# Side-chain swaps in a minibinder against a DUF4397 protein

The target is a DUF4397 domain-containing protein from Flavobacteriaceae.

Target sequence: MKTKFITLFMGMLLLFSCHSSQQKPSKLRIGQFMFTDRPVKIIFTKNGESTLQQQLKYTELTDYQSINSGTYTVEVKAENQLLLKKKVGIGNSGVYTLMLYGILQENPTTNEKTSKTKLHEIVEGEEATMPNGNLPQFKILNDEFECGKDEAKIRWVHLAAGVEEISAVATSDKKTVSLSSLTYPKVSKTKALLPLQQKVNWKLKGSKVNVAQEQLAIQSQKLYTCFIMGIEGKYIDSLKVVTGETPKKKF

Starting binder: MIDFDRFYDEFNRLYNADDDAGIDALFDDVLAQHDGGKLIIFDDATEELSVELPGKDAYNATRKFPKQ

In silico complex, binder last:
Amino acid sequence: MKTKFITLFMGMLLLFSCHSSQQKPSKLRIGQFMFTDRPVKIIFTKNGESTLQQQLKYTELTDYQSINSGTYTVEVKAENQLLLKKKVGIGNSGVYTLMLYGILQENPTTNEKTSKTKLHEIVEGEEATMPNGNLPQFKILNDEFECGKDEAKIRWVHLAAGVEEISAVATSDKKTVSLSSLTYPKVSKTKALLPLQQKVNWKLKGSKVNVAQEQLAIQSQKLYTCFIMGIEGKYIDSLKVVTGETPKKKF
Amino acid sequence: MIDFDRFYDEFNRLYNADDDAGIDALFDDVLAQHDGGKLIIFDDATEELSVELPGKDAYNATRKFPKQ
Repeated sequence: MKTKFITLFMGMLLLFSCHSSQQKPSKLRIGQFMFTDRPVKIIFTKNGESTLQQQLKYTELTDYQSINSGTYTVEVKAENQLLLKKKVGIGNSGVYTLMLYGILQENPTTNEKTSKTKLHEIVEGEEATMPNGNLPQFKILNDEFECGKDEAKIRWVHLAAGVEEISAVATSDKKTVSLSSLTYPKVSKTKALLPLQQKVNWKLKGSKVNVAQEQLAIQSQKLYTCFIMGIEGKYIDSLKVVTGETPKKKF
Repeated sequence: MIDFDRFYDEFNRLYNADDDAGIDALFDDVLAQHDGGKLIIFDDATEELSVELPGKDAYNATRKFPKQ
């Protein structure tokens, strides 16, 4: 006699129905800022069932999509290679950016292996213990923000693994705003900007040469998040900028 | 309302018991108690647990929980 999980799948379907009746889901966007030319897949699993899968290429930032609150297992894969696995609890009525970053090593130059063991040692061993750590990683940012009637907000993220400290300045016709200096992989504090055409310049600290630039038509009541990515060893102007916008939540 | 000492003790117990469903339920309990952009993350590789609860009584902490 025995019958134990006859309704397990049915329970999953019912859970989806019940969730729609009580809660306001959260909003999530995903940025693939990990340096690799391979497509990267991210998979959210809840109660043993995949609830969200997304495949992304380097420099892509998705639109916001709805995600129910709750606890997920989040896996990140490059083709069949598992890169990251974390347990993630998503709150109710939140706004989030999940950003992938770091460097995915493509060429372990070893004949004796190729074993996954050797690659894991490189990823977990010396690279993981270096001061900056450039192994694949993800972080989830909270995108909720406050702002005044005729202002916008801006922040930026240093995701250029191996690149030294970067300073950032936003300039409009009216004023100049310092956006702090960051080391990899830090996120700046949020600063207010006038809703004007802004030029944002990123420079290596102590250098007059820009390593990245962005022109933004800043609109009031929005948060701008600039992600700076790339790797050391390229030409100075080879860093990339991806900018995401977050509208202020309505009441 | 959230007793964080009890929360961390219970997480540590569940993690060392390999009780994944218990951890899910523990996180779900915290997530359900208040509206807002809460975030709880456990990274298997670093064994770090991060808790971010925004709002009036904001809480933000990261702790390590090595497997015993």

All structures and outcomes here are computed predictions, not laboratory measurements.

## Trial 1: G37P

With G37P, predicted binding is stronger than for the starting design. The binder's loop residue Gly37 only grazes several target residues, whereas proline rests against target Gly94, and binder Gly36 gains a hydrogen bond to target Asn92. Proline restricts the backbone, so it may hold the loop in a useful shape. This design becomes the parent, on which further swaps are made.

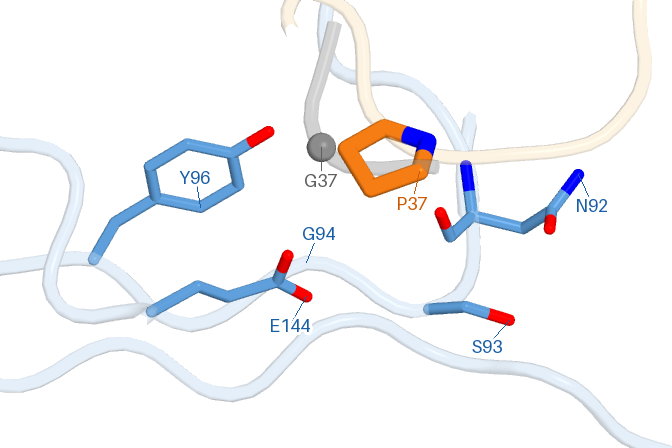
G37P near target Asn92, Ser93, Gly94, Tyr96 and Glu144, with the old side chain gray, the new one orange and target residues blue. The close-ups each come from a single predicted structure, whose polar contacts are dashed; some don't hold up in repeat predictions, and the text doesn't count them.

## Trial 2: M1S, I41V and P54Q

Together, M1S, I41V and P54Q leave predicted binding about the same. Binder residue 1 has no lasting target contact either way, and Val41 loses target Ile140. Binder Gln54 hydrogen-bonds to target Asn142 and touches Glu144, while binder Asp35 and Gly36 each lose a hydrogen bond to target Asn92. Gains and losses may cancel, or all be minor. The parent stays.

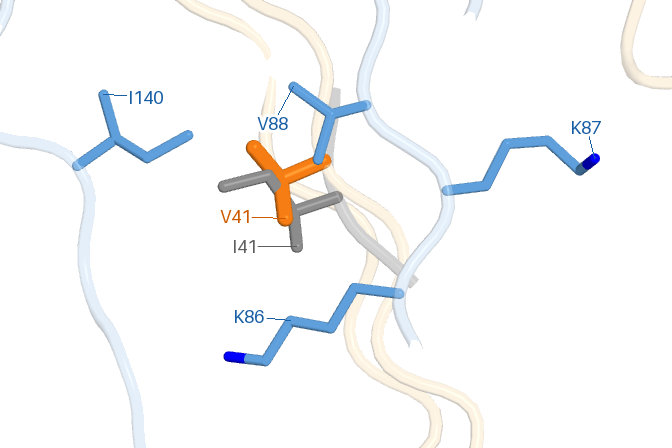
I41V beside target Lys86, Lys87, Val88 and Ile140.

## Trial 3: I41V

Alone, I41V makes little difference to predicted binding. On the binder's first strand, valine is one carbon smaller than isoleucine and still meets target Lys86 and Val88. The lost contact with target Ile140 therefore seems dispensable. The swap is not kept.

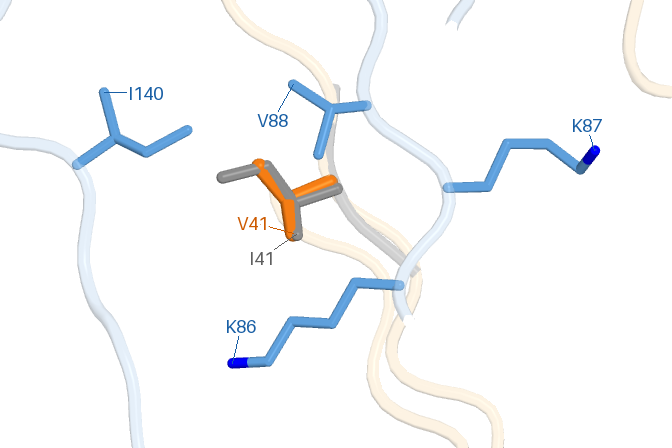
I41V with target Lys86, Lys87, Val88 and Ile140.

## Trial 4: G36M, P37I and I41F

Predicted binding is far weaker with G36M, P37I and I41F, which are dropped. In the binder's loop, Met36 loses the hydrogen bonds to target Asn92, and Ile37 gives up proline's contact with target Gly94. Binder Phe41 retains only target Val88, and a new salt bridge from binder Lys38 to target Glu144 does not compensate. A looser loop or an oversized ring could be responsible.

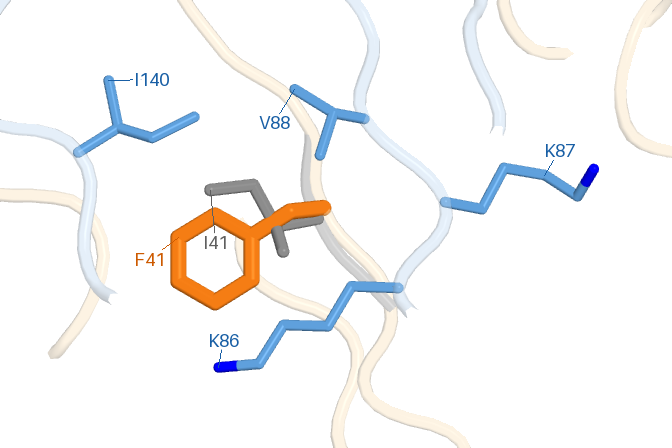
I41F beside target Lys86, Lys87, Val88 and Ile140.

## Trial 5: D28E, G36E and L39N

The swaps D28E, G36E and L39N are predicted to impair binding greatly, so the parent stands. Glu28, on the binder's second helix, preserves the hydrogen bonds to target Thr71, but binder residues 35 and 36 lose theirs to target Asn92. On the strand, Asn39 only brushes target Tyr96 and Ile140, where leucine nestles. Losing that hydrophobic contact is a plausible cost, though it is not tested alone.

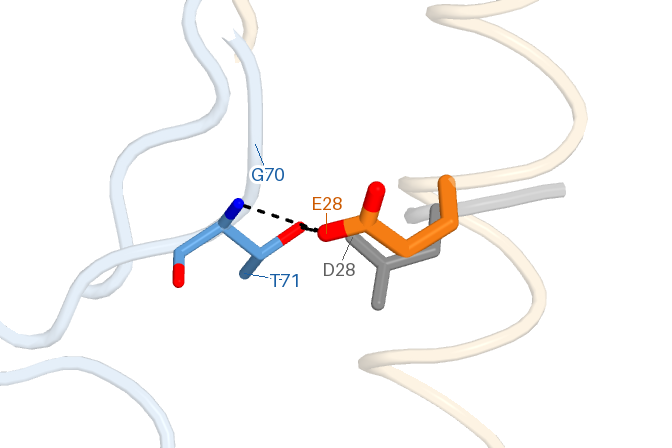
D28E beside target Gly70 and Thr71.

## Trial 6: D44E

D44E leaves predicted binding essentially unchanged and is not kept. Either acid in this binder loop scarcely reaches target Lys85, so the extra length appears to add nothing.

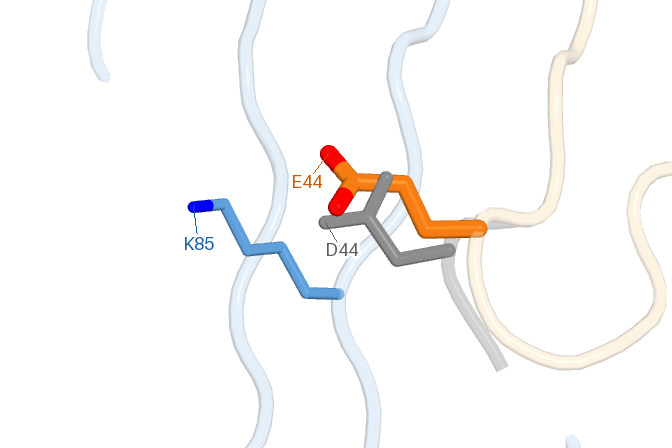
D44E near target Lys85.

## Trial 7: I23L, F27D and K38D

With I23L, F27D and K38D, predicted binding is much weaker, and the parent stays. Binder Leu23 still touches target Lys87, and binder Asp38 keeps its backbone hydrogen bonds. The clearest loss is on the helix, where Phe27 lies against target Thr71 and Lys87 but aspartate makes only faint contacts. Replacing a broad nonpolar ring with a small charge probably hurts, though the other swaps may contribute.

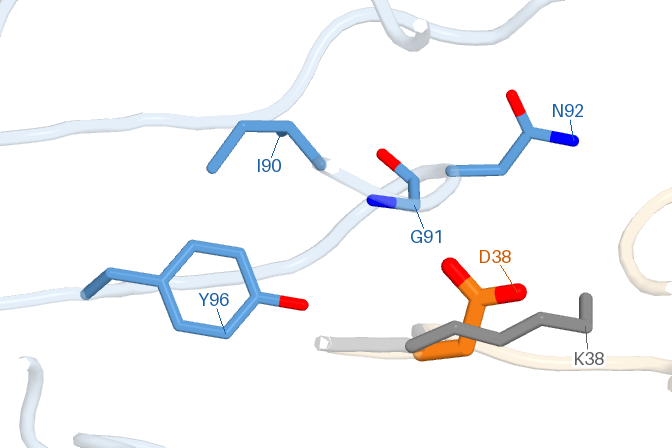
K38D among target Ile90, Gly91, Asn92 and Tyr96.

## Trial 8: D24E, L31Y and G36L

Combining D24E, L31Y and G36L is predicted to impair binding severely, and none is kept. Binder Glu24 loses the salt bridge to target Lys87, and the loop loses its hydrogen bonds to target Asn92. Binder Tyr31 leaves target Gly70 and hydrogen-bonds to the backbone of Gly89 and Ile90. New hydrogen bonds do not guarantee a gain: the larger ring may disturb how the helix sits.

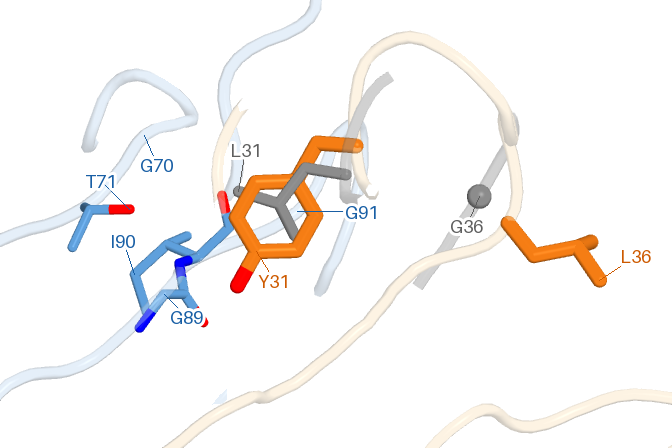
L31Y and G36L, with the old binder laid onto the new pose, near target Gly70, Thr71, Gly89, Ile90 and Gly91.

## Trial 9: G36K

Predicted binding holds steady with G36K, and the parent remains. Lysine forfeits glycine's hydrogen bonds to target Asn92, while binder Pro37 picks up target Ser93. Glycine thus seems replaceable here, which cautions against blaming its loss alone for trials 4, 5 and 8.

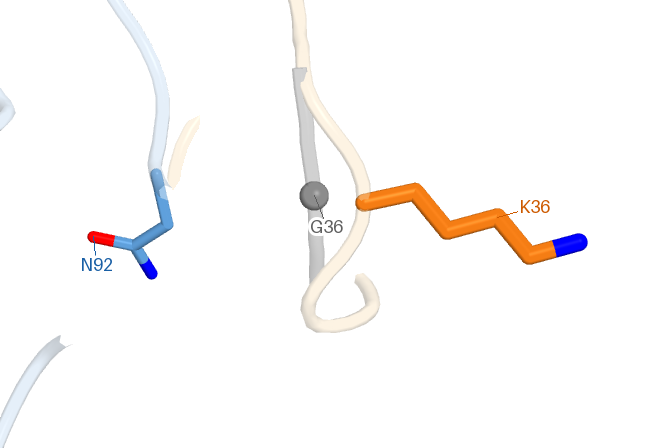
G36K near target Asn92.

## Trial 10: D44N

D44N has no appreciable effect on predicted binding and is set aside. Asparagine, like aspartate, only skims target Lys85, suggesting that the charge here matters little.

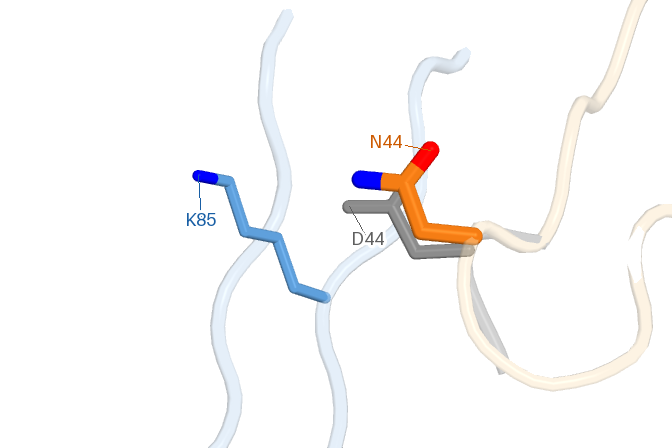
D44N near target Lys85.

## Trial 11: D35N, K38A and I41V

Together, D35N, K38A and I41V are predicted to improve binding, and all three join G37P in the new parent. Binder Asn35 trades a salt bridge with target Lys24 for a hydrogen bond to target Gln23, keeping the one to Asn92. Binder Ala38 retains the bonds to target Gly91 and Tyr96, which use its backbone and need no long side chain.

Binder Val41 again loses target Ile140, and binder Gly36 drops one bond to target Asn92. Since I41V alone is neutral, the gain probably involves D35N, K38A or both, perhaps by removing charges poorly suited to this patch.

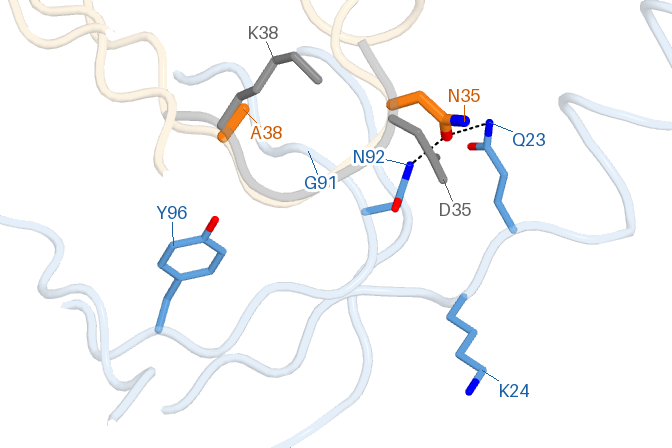
K38A and D35N with target Gln23, Lys24, Gly91, Asn92 and Tyr96.

## Trial 12: D24M, L39Q and V41I

With D24M, L39Q and V41I, predicted binding roughly matches the new parent, which stays. Binder Met24 replaces its salt bridge with contacts along target Thr71, Tyr72 and Lys87, while binder Asp44 now pairs with that lysine. Binder Gln39 loses target Tyr96 but touches Ile140 and hydrogen-bonds to its backbone, and binder Ile41 also reaches Ile140. A polar residue at 39 thus seems tolerable here, perhaps because it stays in contact.

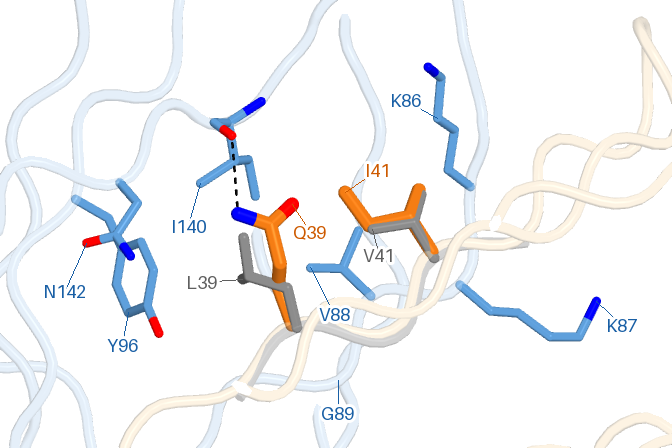
L39Q and V41I near target Lys86, Val88, Tyr96 and Ile140.

## Trial 13: I40L

I40L leaves predicted binding about level and is not adopted. The binder's backbone hydrogen bond to target Gly89 persists, and leucine's added contact with that glycine brings no evident benefit.

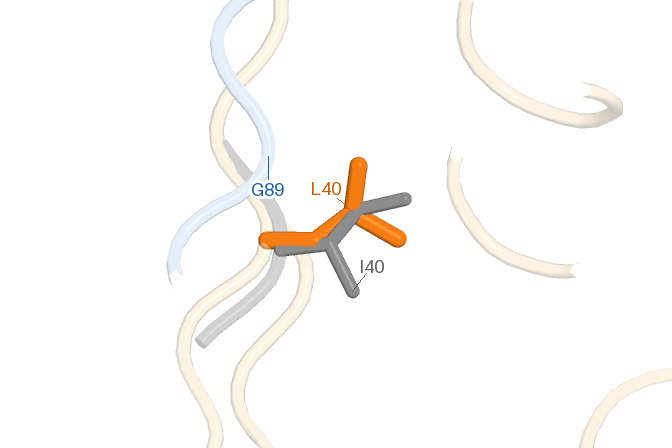
I40L beside target Gly89.

## Trial 14: D28N, L31R and I40P

Predicted binding is far weaker after D28N, L31R and I40P, which are discarded. The modelled complex is too uncertain for contacts to explain why. Chemically, proline lacks an amide hydrogen and could disrupt strand pairing at target Gly89, while arginine brings charge where binder Leu31 fits against target Gly70, Gly89 and Ile90.

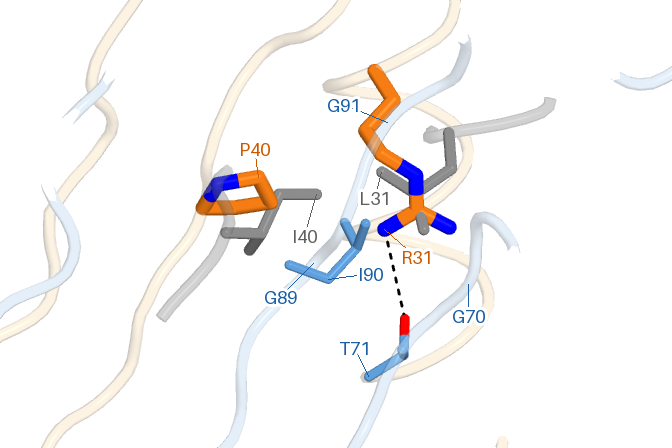
L31R and I40P with target Gly70, Thr71, Gly89, Ile90 and Gly91.

## Trial 15: I40V

I40V hardly alters predicted binding, so the parent stands. Valine suits strands and preserves the backbone bond to target Gly89. As with leucine, pairing seems more important than the exact aliphatic shape.

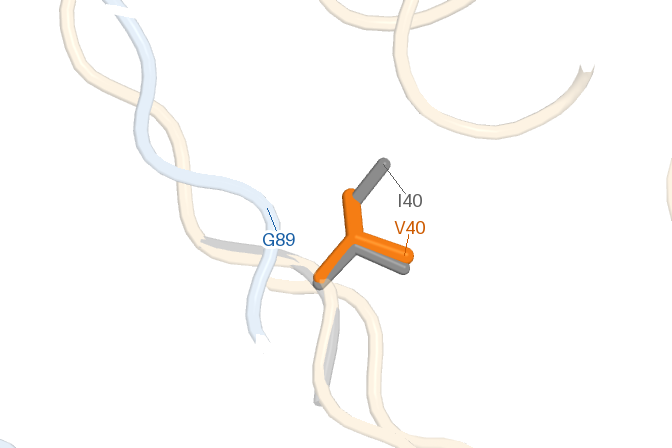
I40V beside target Gly89.

## Trial 16: I23V, D24E and D43E

The swaps I23V, D24E and D43E give similar predicted binding and are not kept. Binder Val23 still meets target Lys87, and binder Glu43 preserves the salt bridge to target Lys86 and the hydrogen bond to Gln137. Binder Glu24 switches its salt bridge from target Lys87 to Lys46, which binder Asp28 also engages. D24E alone is therefore an unlikely explanation for trial 8.

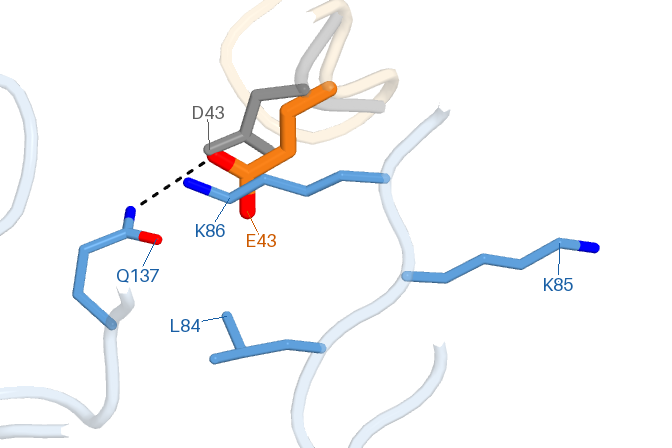
D43E near target Leu84, Lys85, Lys86 and Gln137.

## Trial 17: F27N, L31F and I40R

F27N, L31F and I40R are predicted to impair binding sharply, and the parent is retained. Binder Asn27 keeps target Thr71 but loses Lys87, binder Phe31 finds no stable partner, and binder Arg40 loses the backbone bond to target Gly89. Helix and strand both appear to loosen, and no single swap can be blamed.

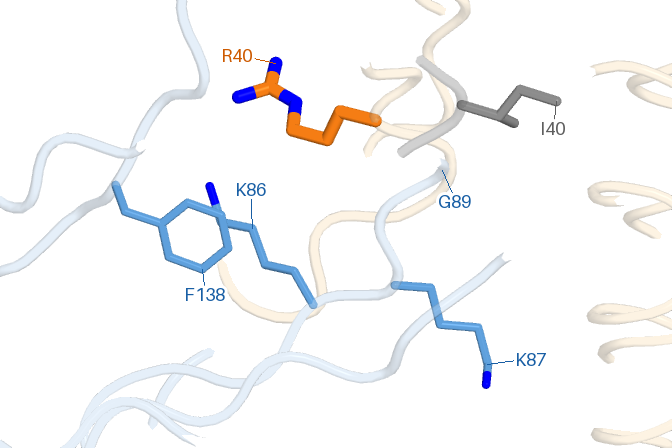
I40R with target Lys86, Lys87, Gly89 and Phe138.

## Trial 18: P54Y

With P54Y, predicted binding is about the same, and the swap is not kept. Tyrosine lies against target Asn142, which proline only grazes. As in trial 2, extra contact from this binder loop brings no apparent gain.

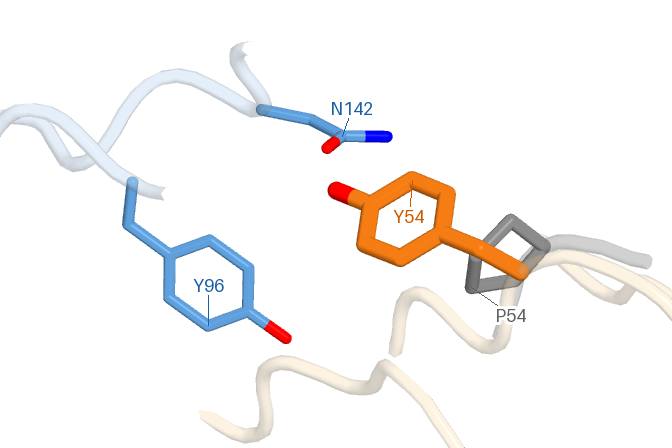
P54Y near target Tyr96 and Asn142.

## The resulting design

The best design comes from trial 11 and carries D35N, G37P, K38A and I41V. Its predicted binding is far stronger than the starting design's, and its interface is modelled with confidence.

Final binder: MIDFDRFYDEFNRLYNADDDAGIDALFDDVLAQHNGPALIVFDDATEELSVELPGKDAYNATRKFPKQ

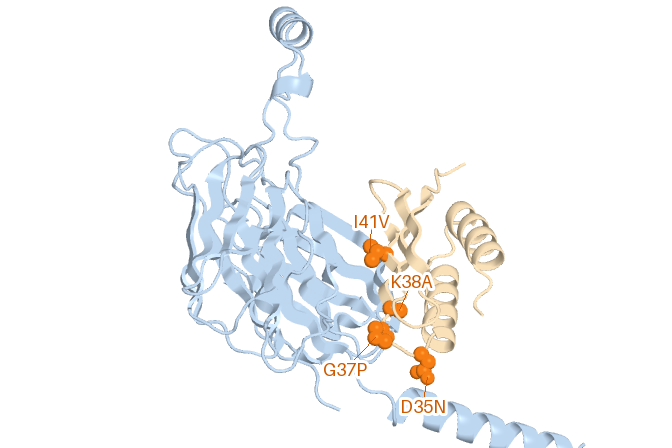
The whole final complex, with the target pale blue, the binder pale orange and side chains that differ from the start as orange spheres.

## What this target wants

The predictions favor a binder strand whose residues 38, 40 and 42 pair, backbone to backbone, with target Gly91, Gly89 and Lys87. In the binder, alanine suffices at 38, isoleucine, leucine or valine serves at 40, and valine or isoleucine at 41. Leucine at 39 covers target Tyr96 and Ile140, though glutamine is tolerated in one combination. Either acid at 43 pairs with target Lys86.

On the binder's helix, the favored designs keep nonpolar Phe27 and Leu31 against the target surface around Thr71 and Gly89. An aliphatic residue at 23 and acids at 20 and 24 meet target Lys87, with some freedom at 24, while binder Asp28 hydrogen-bonds to target Thr71. In the loop, the predictions favor Pro37, the only swap to help on its own, and Asn35 in company with Ala38. The swaps tried at binder positions 44 and 54 offer little.

The predictions disfavor combinations that put small polar residues at binder position 27, aromatics or arginine at 31, asparagine at 39, proline or arginine at 40, or phenylalanine at 41. Each appears only alongside other swaps, so these are suspects rather than isolated causes.